Designing a minibinder against an archaeal KH domain

The binder covers a patch of helix, strand and loop on a KH domain-containing protein from the DPANN group, where greasy side chains lie beside a glycine-rich loop and several lysines. All structures and outcomes here are computed, not measured.

Target sequence: MKKVYDVKLMQWITLFENLSGVKVKDAFLRNGSINFIVNKGDLWRAVGKGGKTVKKIEGLIKKKIKIFEFDEDVCKFVANFIYPIKAEKIELEEGIINIYAQGAQTKGLLIGRESKNLKELKEILLRYFDIEGIKIV

Starting binder, with 72 residues and three helices: SEEELDRLIEENLRAFFKFHGDEELKRRLREAFKRVRKIYRESGGKMSPEEAADLFYEEMERVTKEYYREKQ

This is the structural model for those sequences.
Amino acid sequence: MKKVYDVKLMQWITLFENLSGVKVKDAFLRNGSINFIVNKGDLWRAVGKGGKTVKKIEGLIKKKIKIFEFDEDVCKFVANFIYPIKAEKIELEEGIINIYAQGAQTKGLLIGRESKNLKELKEILLRYFDIEGIKIV
Amino acid sequence: SEEELDRLIEENLRAFFKFHGDEELKRRLREAFKRVRKIYRESGGKMSPEEAADLFYEEMERVTKEYYREKQ
């Protein structure tokens, strides 16, 4: 499913691509930060030496950014998406992604208030993957 | 100085691992760091800390690409 970007998000994508030299695969707002998905292997170039590219972009757009790599393995994609939260294990079983988290605090962060974070993760995953659902175990 | 080199390389690693957490990749990049530090020491002052840090940045690309290729 193709996402239609509003004018502001398109402007941020253009700025990111111009400054980093890296193509944006997808972008979205989440928790006050702009998230950019880049192709696998492009993260190091997007960040730049010493993180200078990230710092410059954040300074110009006045928002924090998050960058993560796309992966064709849905479990690895989920690991990239939830980072810096770390799961003990992520498995795909019969169309359901099981995210094994240690402790109630980590589970709460992954789910979010009224399941907001889990719903957002599912929305993004459905752009790229045929999944039935996600469970925090 | 080695202290200046270490600071520059740690800045690169911190910036990258702010967005990516793979423990085996971290281990391989730490090994690349050791290799670059050895090259810097053996240069006898002919290599600046900045030049060595640039070499490390190139090594980050190579190591990461090799790692992803192995995981296919």
């Amino acid at each position: 499913m193709k996402k239609v970007y509003d004018v502001k998000l398109m402007q941020w994508i253009t700025l990111f691509e111009n400054l980093s030299g890296v193509k944006v695969k997808d972008a979205f707002l989440r928790n006050g930060s702009i998230n950019f998905i880049v192709n696998k292997g492009d993260l190091w170039r997007a960040v730049g030496k010493g993180g200078k590219t990230v710092k410059k972009i954040e300074g110009l757009i006045k928002k924090k950014i998050k960058i993560f790599e796309f992966d064709e393995d849905v479990c690895k994609f989920v690991a990239n998406f939830i980072y810096p939260i770390k799961a003990e294990k992520i498995e795909l079983e019969e169309g359901i992604i099981n995210i094994y988290a240690q402790g109630a605090q980590t589970k709460g962060l992954l789910i979010g208030r009224e399941s907001k974070n889990l719903k957002e993760l599912k929305e993004i995953l459905l752009r790229y993957f045929d999944i039935e659902g996600i469970k925090i175990v | 100085s080695e202290e200046e080199l270490d600071r520059l390389i740690e800045e690169n690693l911190r910036a990258f691992f702010k967005f990516h957490g793979d423990e085996e990749l971290k281990r391989r990049l730490r090994e690349a760091f050791k290799r670059v530090r050895k090259i810097y020491r053996e240069s006898g002052g002919k290599m600046s800390p900045e030049e060595a840090a640039d070499l490390f940045y190139e090594e980050m690309e190579r190591v990461t690409k090799e790692y992803y290729r192995e995981k296919q």

The binder's first helix lies across target Leu43, Val47 and Gly50, while its third covers Trp44. Swaps are always in the binder, and the residues they touch are the target's.

Q: Asn12, in the first helix, hydrogen-bonds to the Gly50 backbone, while Ala53, in the third, has no steady contact. What does Asn12→Asp/Ala53→Asp do?

A: The pair ranks better and becomes the running best. Asp12 keeps the bond, Asp53 grazes Lys49, and binder Ala15 settles against Gly50. Extra negative charge may suit this lysine-bearing loop.

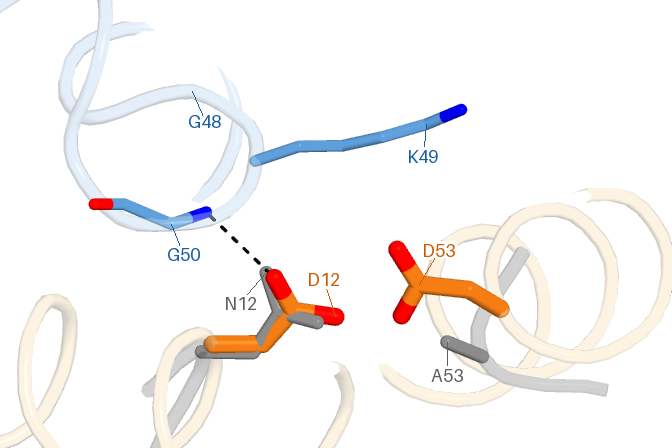
Asn12→Asp/Ala53→Asp near target Lys49 and Gly50, with old side chains gray, new ones orange and target residues blue. Each close-up shows one of several predicted models, with close polar atoms joined by dashes; the discussion ignores those that don't recur across predictions.

Q: Also in the first helix, Ala15 rests on Gly50 and Lys18 brushes Glu58 and Tyr83. How does Ala15→Val/Lys18→Arg fare?

A: It is expected to hurt and is dropped. Val15 reaches Val47, Gly51 and Val54. Arg18 pairs with Glu58 and bonds to the Ile65 backbone, but also approaches Lys64, where repulsion could offset those gains.

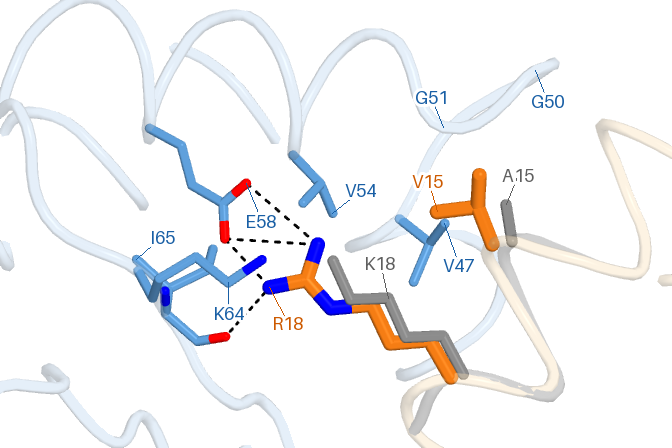
Ala15→Val/Lys18→Arg with target Val47, Gly51, Val54, Glu58 and Lys64.

Q: Leu5 makes no lasting contact, and His20, in the loop after the first helix, leans on Leu43. What about Leu5→Ala/His20→Ser?

A: The modelled interface improves, and both swaps are kept. Ala5 stays clear of the target, while Ser20 makes a backbone hydrogen bond with Tyr83. A smaller residue may let the loop sit more comfortably, though neither swap is tried alone.

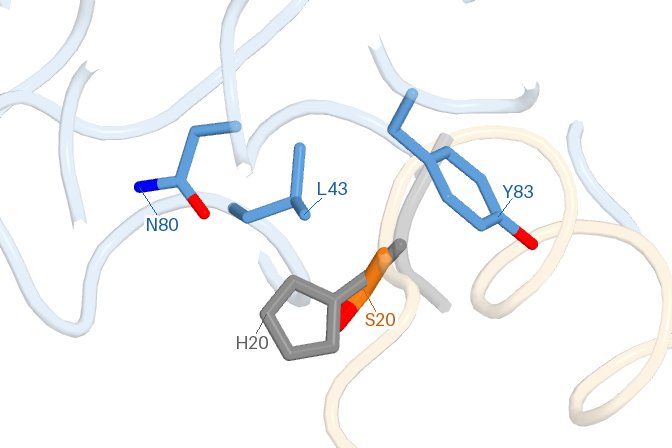
His20→Ser near target Leu43 and Tyr83.

Q: Glu11, in the first helix, touches Gly50 and forms a salt bridge with Lys55, and Asp12 bonds to Gly50. What follows from Glu11→Tyr/Asp12→Ser?

A: Predicted binding is greatly reduced, so the running best stands. Both new residues still meet Gly50, but the salt bridge goes, as does binder Ala15's contact. Removing two acids beside target lysines is the likely cost.

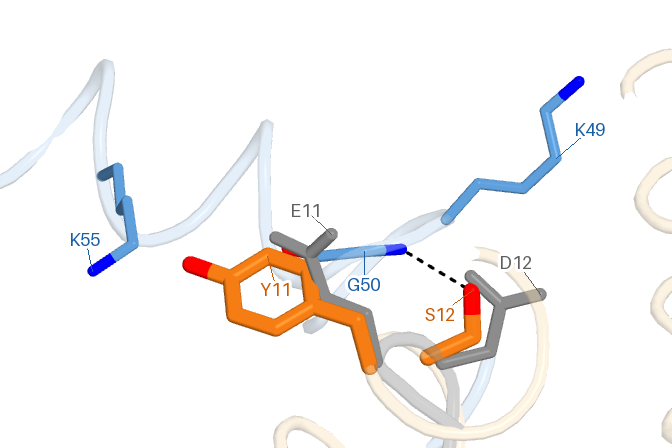
Glu11→Tyr/Asp12→Ser beside target Lys49, Gly50 and Lys55.

Q: Ala15 sits on Gly50, and Glu61, in the third helix, lies against Trp44. How does Ala15→Val/Glu61→Gln compare?

A: The calculation disfavors it, and it is set aside. Gln61 still touches Trp44. Val15 meets Gly50 and Gly51, while binder Glu11 stops packing on Gly50. Both trials with Val15 rank worse, hinting that its branched side chain crowds the loop.

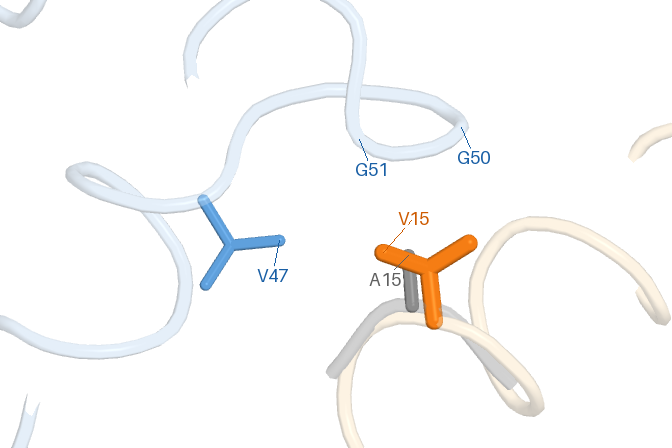
Ala15→Val with target Val47, Gly50 and Gly51.

Q: Glu11 contacts Gly50 and Lys55, while Phe19, late in the first helix, nestles against Leu43, Val47, Val54 and Lys66. What does Glu11→Trp/Phe19→Tyr bring?

A: This ranks worse and is not kept. Trp11 packs and hydrogen-bonds at Gly50 but cannot replace the salt bridge. Tyr19 keeps the greasy contacts and loses Lys66, and its hydroxyl may be unwelcome in so nonpolar a spot.

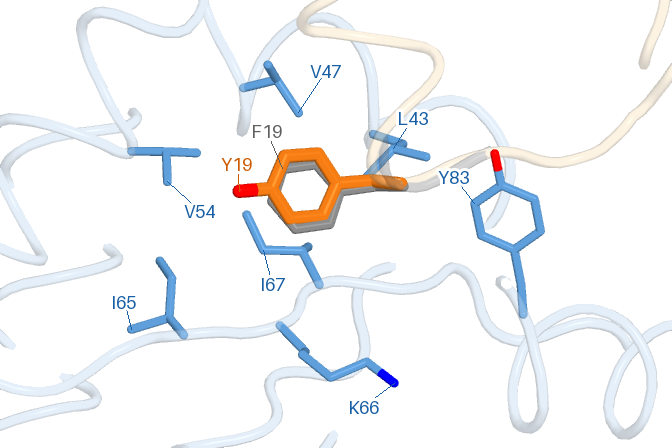
Phe19→Tyr among target Leu43, Val47, Val54 and Lys66.

Q: Phe19 fills that greasy patch, Asp53 skims Lys49, and its neighbor Asp54 forms a salt bridge with the same lysine. What happens with Phe19→Asp/Asp53→Ser/Asp54→Trp?

A: The modelled interface deteriorates sharply, and the swaps are discarded. The binder cannot be placed reliably, so no new contacts can be read. Putting a charge on the greasy patch and removing Lys49's acidic partners could both contribute.

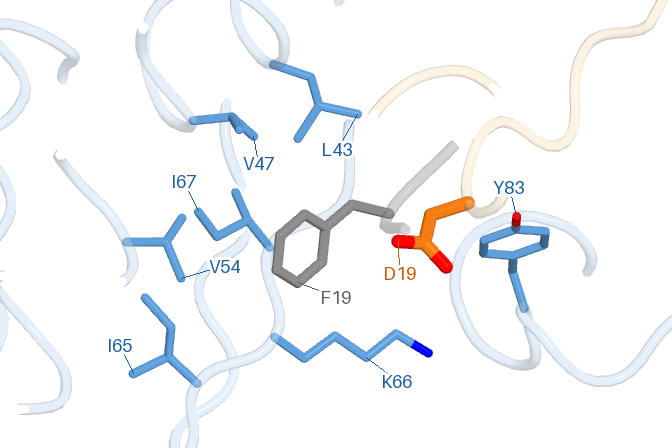
Phe19→Asp laid onto the earlier design's pose, near target Leu43, Val47 and Val54.

Q: Phe17, in the first helix, makes a backbone hydrogen bond with Tyr83. Tyr68, in the third, lies on Lys40 and Gly41 and bonds to Glu69. How does Phe17→Ile/Tyr68→Ser do?

A: Predicted binding is reduced, and neither swap stays. Ile17 preserves the backbone bond, and binder Thr64 now touches Gly41. Ser68, however, hardly reaches Lys40 or Gly41 and loses Glu69, suggesting that tyrosine's length matters here.

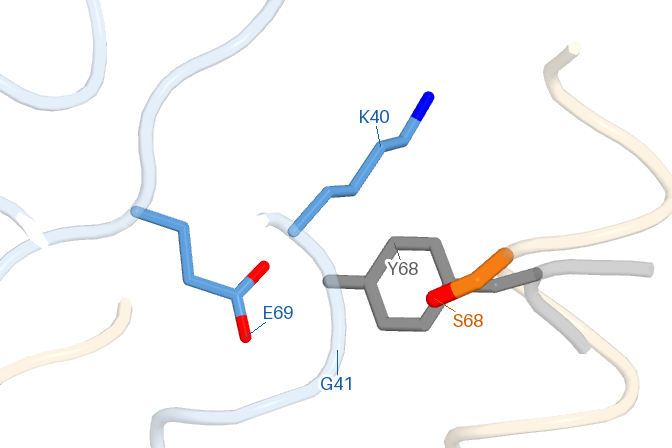
Tyr68→Ser beside target Lys40, Gly41 and Glu69.

Q: Phe19 covers the greasy patch. Tyr57, in the third helix, packs against Trp44, Gly48 and Lys49 and bonds to the Trp44 backbone. What comes of Phe19→Gln/Tyr57→Glu?

A: It ranks far worse and is dropped. Gln19 retains Leu43 and Val47 and bonds to the Ile67 backbone, but loses Val54 and Lys66. Glu57 touches only Lys49, which binder Asp53 now bridges. The new polar contacts apparently cannot replace the rings' broad packing.

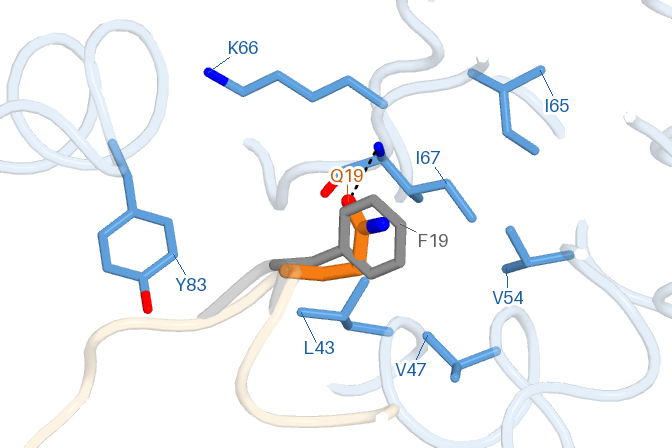
Phe19→Gln with target Leu43, Val47, Val54 and Ile67.

Q: Lys18 grazes Tyr83, Phe19 sits on the greasy patch, and Glu61 touches Trp44. Where does Lys18→Arg/Phe19→Pro/Glu61→Asp land?

A: The set is strongly disfavored and goes no further. The prediction finds no dependable binding position. Pro19 is the natural suspect, since proline removes the ring and tends to disrupt helices.

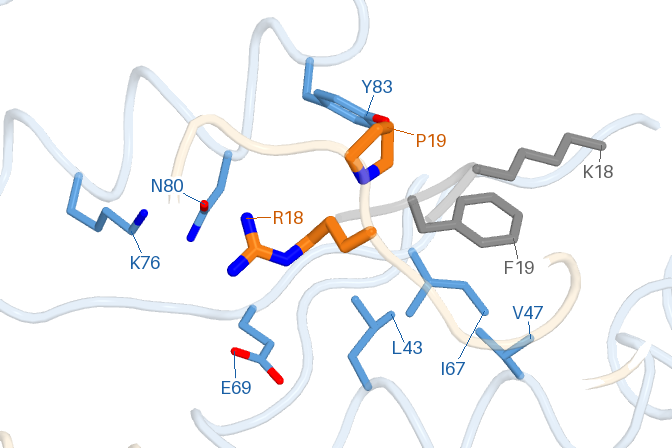
Phe19→Pro/Lys18→Arg laid onto the earlier design's pose, near target Leu43, Val47 and Tyr83.

Q: Glu11 pairs with Lys55, Asp12 bonds to Gly50, and Phe17's backbone bonds to Tyr83. What about Glu11→Met/Asp12→Tyr/Phe17→Arg?

A: These are expected to hurt badly and are left behind. The binder shifts, with Tyr12 against Trp44, Met11 only skimming Gly50 and Arg17 only skimming Tyr83. Binder Ala15 leaves Gly50 too. The lost polar links probably helped position the helix.

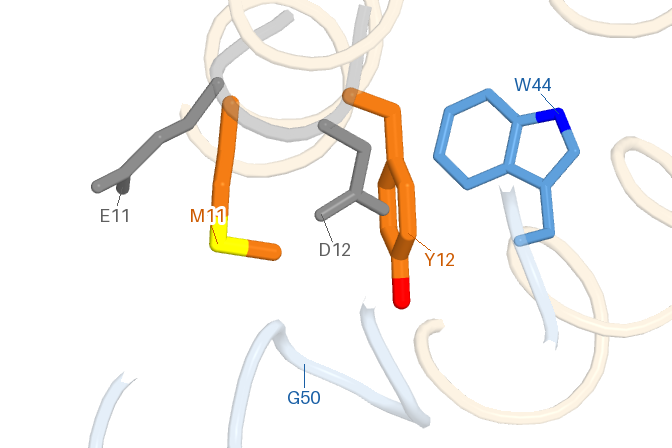
Asp12→Tyr/Glu11→Met near target Trp44 and Gly50, with the old binder laid onto the new pose.

Q: Glu11 meets Gly50 and Lys55, while Phe17 and Ser20 both make backbone bonds with Tyr83. How does Glu11→Gln/Phe17→Tyr/Ser20→Val fare?

A: The modelled interface deteriorates, leaving the running best in place. Both Tyr83 bonds survive and Val20 adds Leu43, but Gln11 loses the salt bridge and nearly leaves Gly50, which binder Ala15 also loses. Glutamine is about glutamate's size, so the missing charge is a plausible cause.

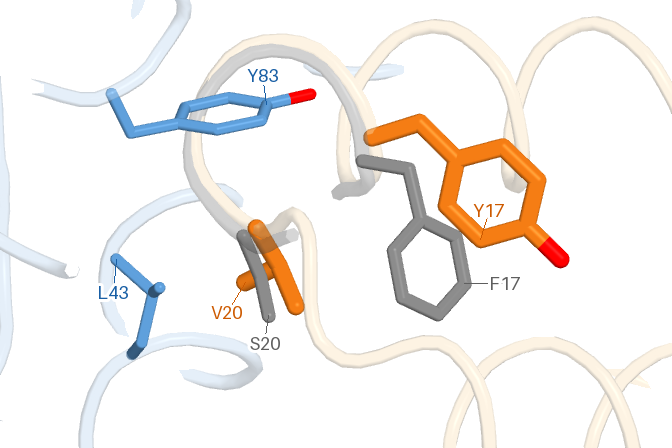
Ser20→Val/Phe17→Tyr beside target Leu43 and Tyr83.

Q: Ala15 touches Gly50, and its neighbor Phe16 packs against Leu43 and Trp44. What does Ala15→Tyr/Phe16→Arg do?

A: It ranks worse and is not carried forward. Tyr15 spreads over Gly50, Gly51, Val54 and Lys55, Arg16 keeps the old partners, and binder Met60 reaches Trp44. The contacts alone do not explain the decline, though crowding at 15 or charge at 16 might.

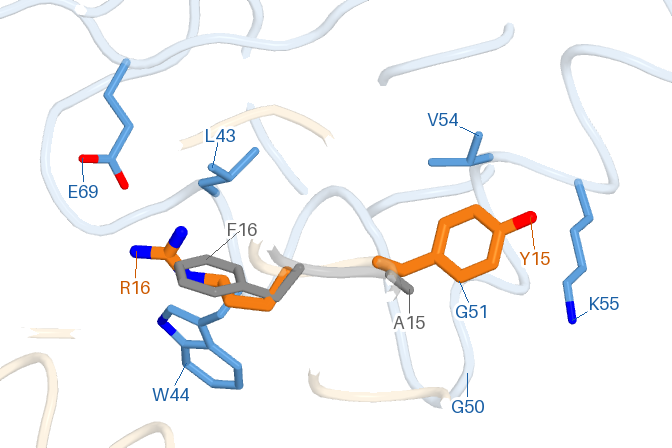
Ala15→Tyr/Phe16→Arg with target Leu43, Trp44, Gly50, Val54 and Lys55.

Q: Asp12 bonds to Gly50, Phe16 lies on Leu43 and Trp44, and Tyr57 spans Trp44, Gly48 and Lys49. What follows from Asp12→Met/Phe16→His/Tyr57→Asp?

A: Predicted binding is much reduced, and the swaps are dropped. Met12 moves to Lys49, His16 contacts Trp44 and Val47, and Asp57 and binder Asp53 form salt bridges with Lys49. Meanwhile, binder Glu11 and Glu23 lose their bridges to Lys55 and Lys86. Extra pairing at Lys49 seems a poor exchange for those links and Tyr57's packing.

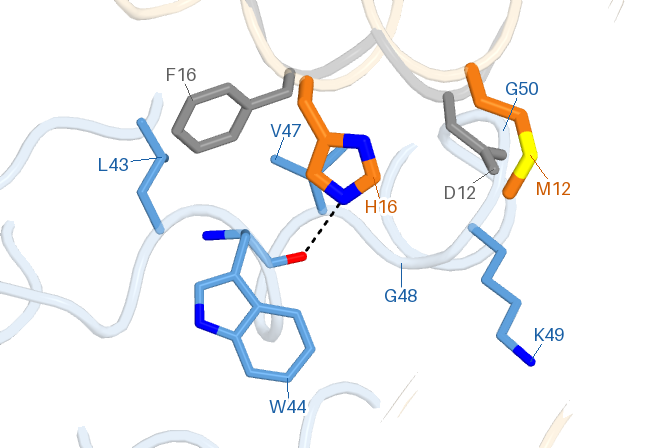
Phe16→His/Asp12→Met near target Leu43, Trp44, Val47 and Lys49.

Q: Phe16 touches Leu43 and Trp44. In the third helix, Glu58 has no steady contact and Thr64 rests on Trp44. How does Phe16→Tyr/Glu58→Gln/Thr64→Val compare?

A: The calculation favors it, making it the running best. Tyr16 keeps the same partners, Gln58 stays clear, and Val64 packs on Gly41 and Trp44. Binder Met60 also reaches Trp44, and Glu61 pairs with Arg45. A snugger, greasier fit around Trp44 may be responsible, though no single swap can take the credit.

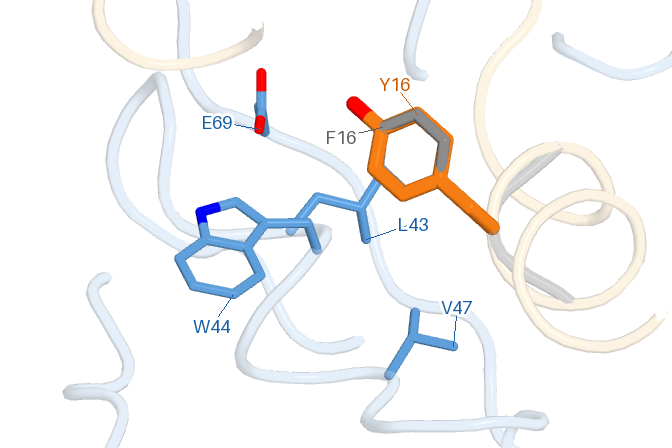
Phe16→Tyr with target Leu43, Trp44, Val47 and Glu69.

Q: Lys18 brushes Tyr83, and Phe33, in the second helix, makes no lasting contact. What does Lys18→Glu/Phe33→Lys bring?

A: Predicted binding is essentially unchanged, so the running best stays. Glu18 still only grazes Tyr83 and Lys33 remains clear, which may explain the indifference. Target Lys76 gains a salt bridge with binder Asp22 and parts from binder Lys71, to no evident benefit.

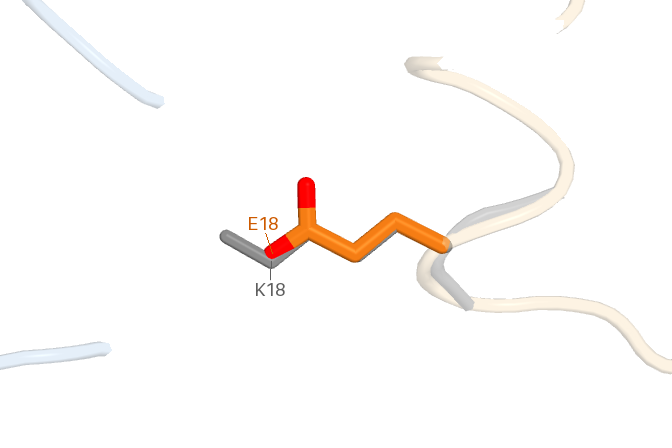
Lys18→Glu, with no target residue near enough to be drawn.

The overall best carries Leu5→Ala/Asn12→Asp/Phe16→Tyr/His20→Ser/Ala53→Asp/Glu58→Gln/Thr64→Val. It ranks far better than the start, and its interface is confidently predicted.

Final sequence: SEEEADRLIEEDLRAYFKFSGDEELKRRLREAFKRVRKIYRESGGKMSPEEADDLFYQEMERVVKEYYREKQ

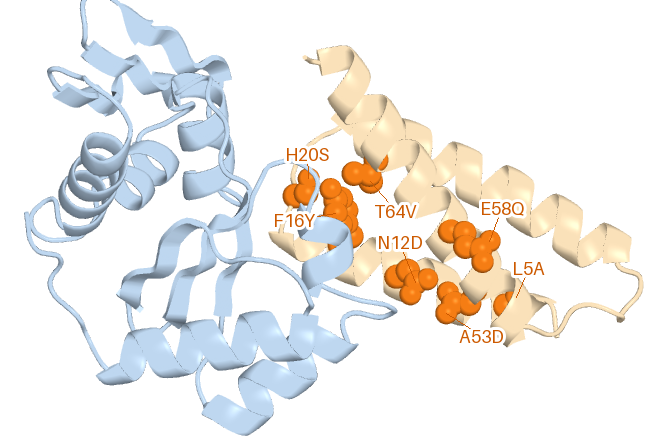
The whole final complex, with the target pale blue, the binder pale orange and side chains that differ from the start as orange spheres.

Every trial combines swaps, so lessons about single positions are inferences. The predictions favor an aromatic core: binder Phe19 on target Leu43, Val47 and Val54, a large ring at 16 against Leu43 and Trp44, and Tyr57 along Trp44 and the glycine-rich loop. Binder Met60 and Val64 add nonpolar cover for Trp44, and Tyr68 reaches target Lys40, Gly41 and Glu69.

Around that core, the predictions favor acids, with binder Glu11, Glu23, Asp54 and Glu61 facing target Lys55, Lys86, Lys49 and Arg45, respectively. Small residues suit the close approaches, with Asp12 and Ala15 at target Gly50 and Ser20 at Tyr83. They argue against removing the charge at 11, enlarging Ala15, replacing Phe19, or trading the tyrosines at 57 and 68 for smaller polar residues, even when new contacts appear in return.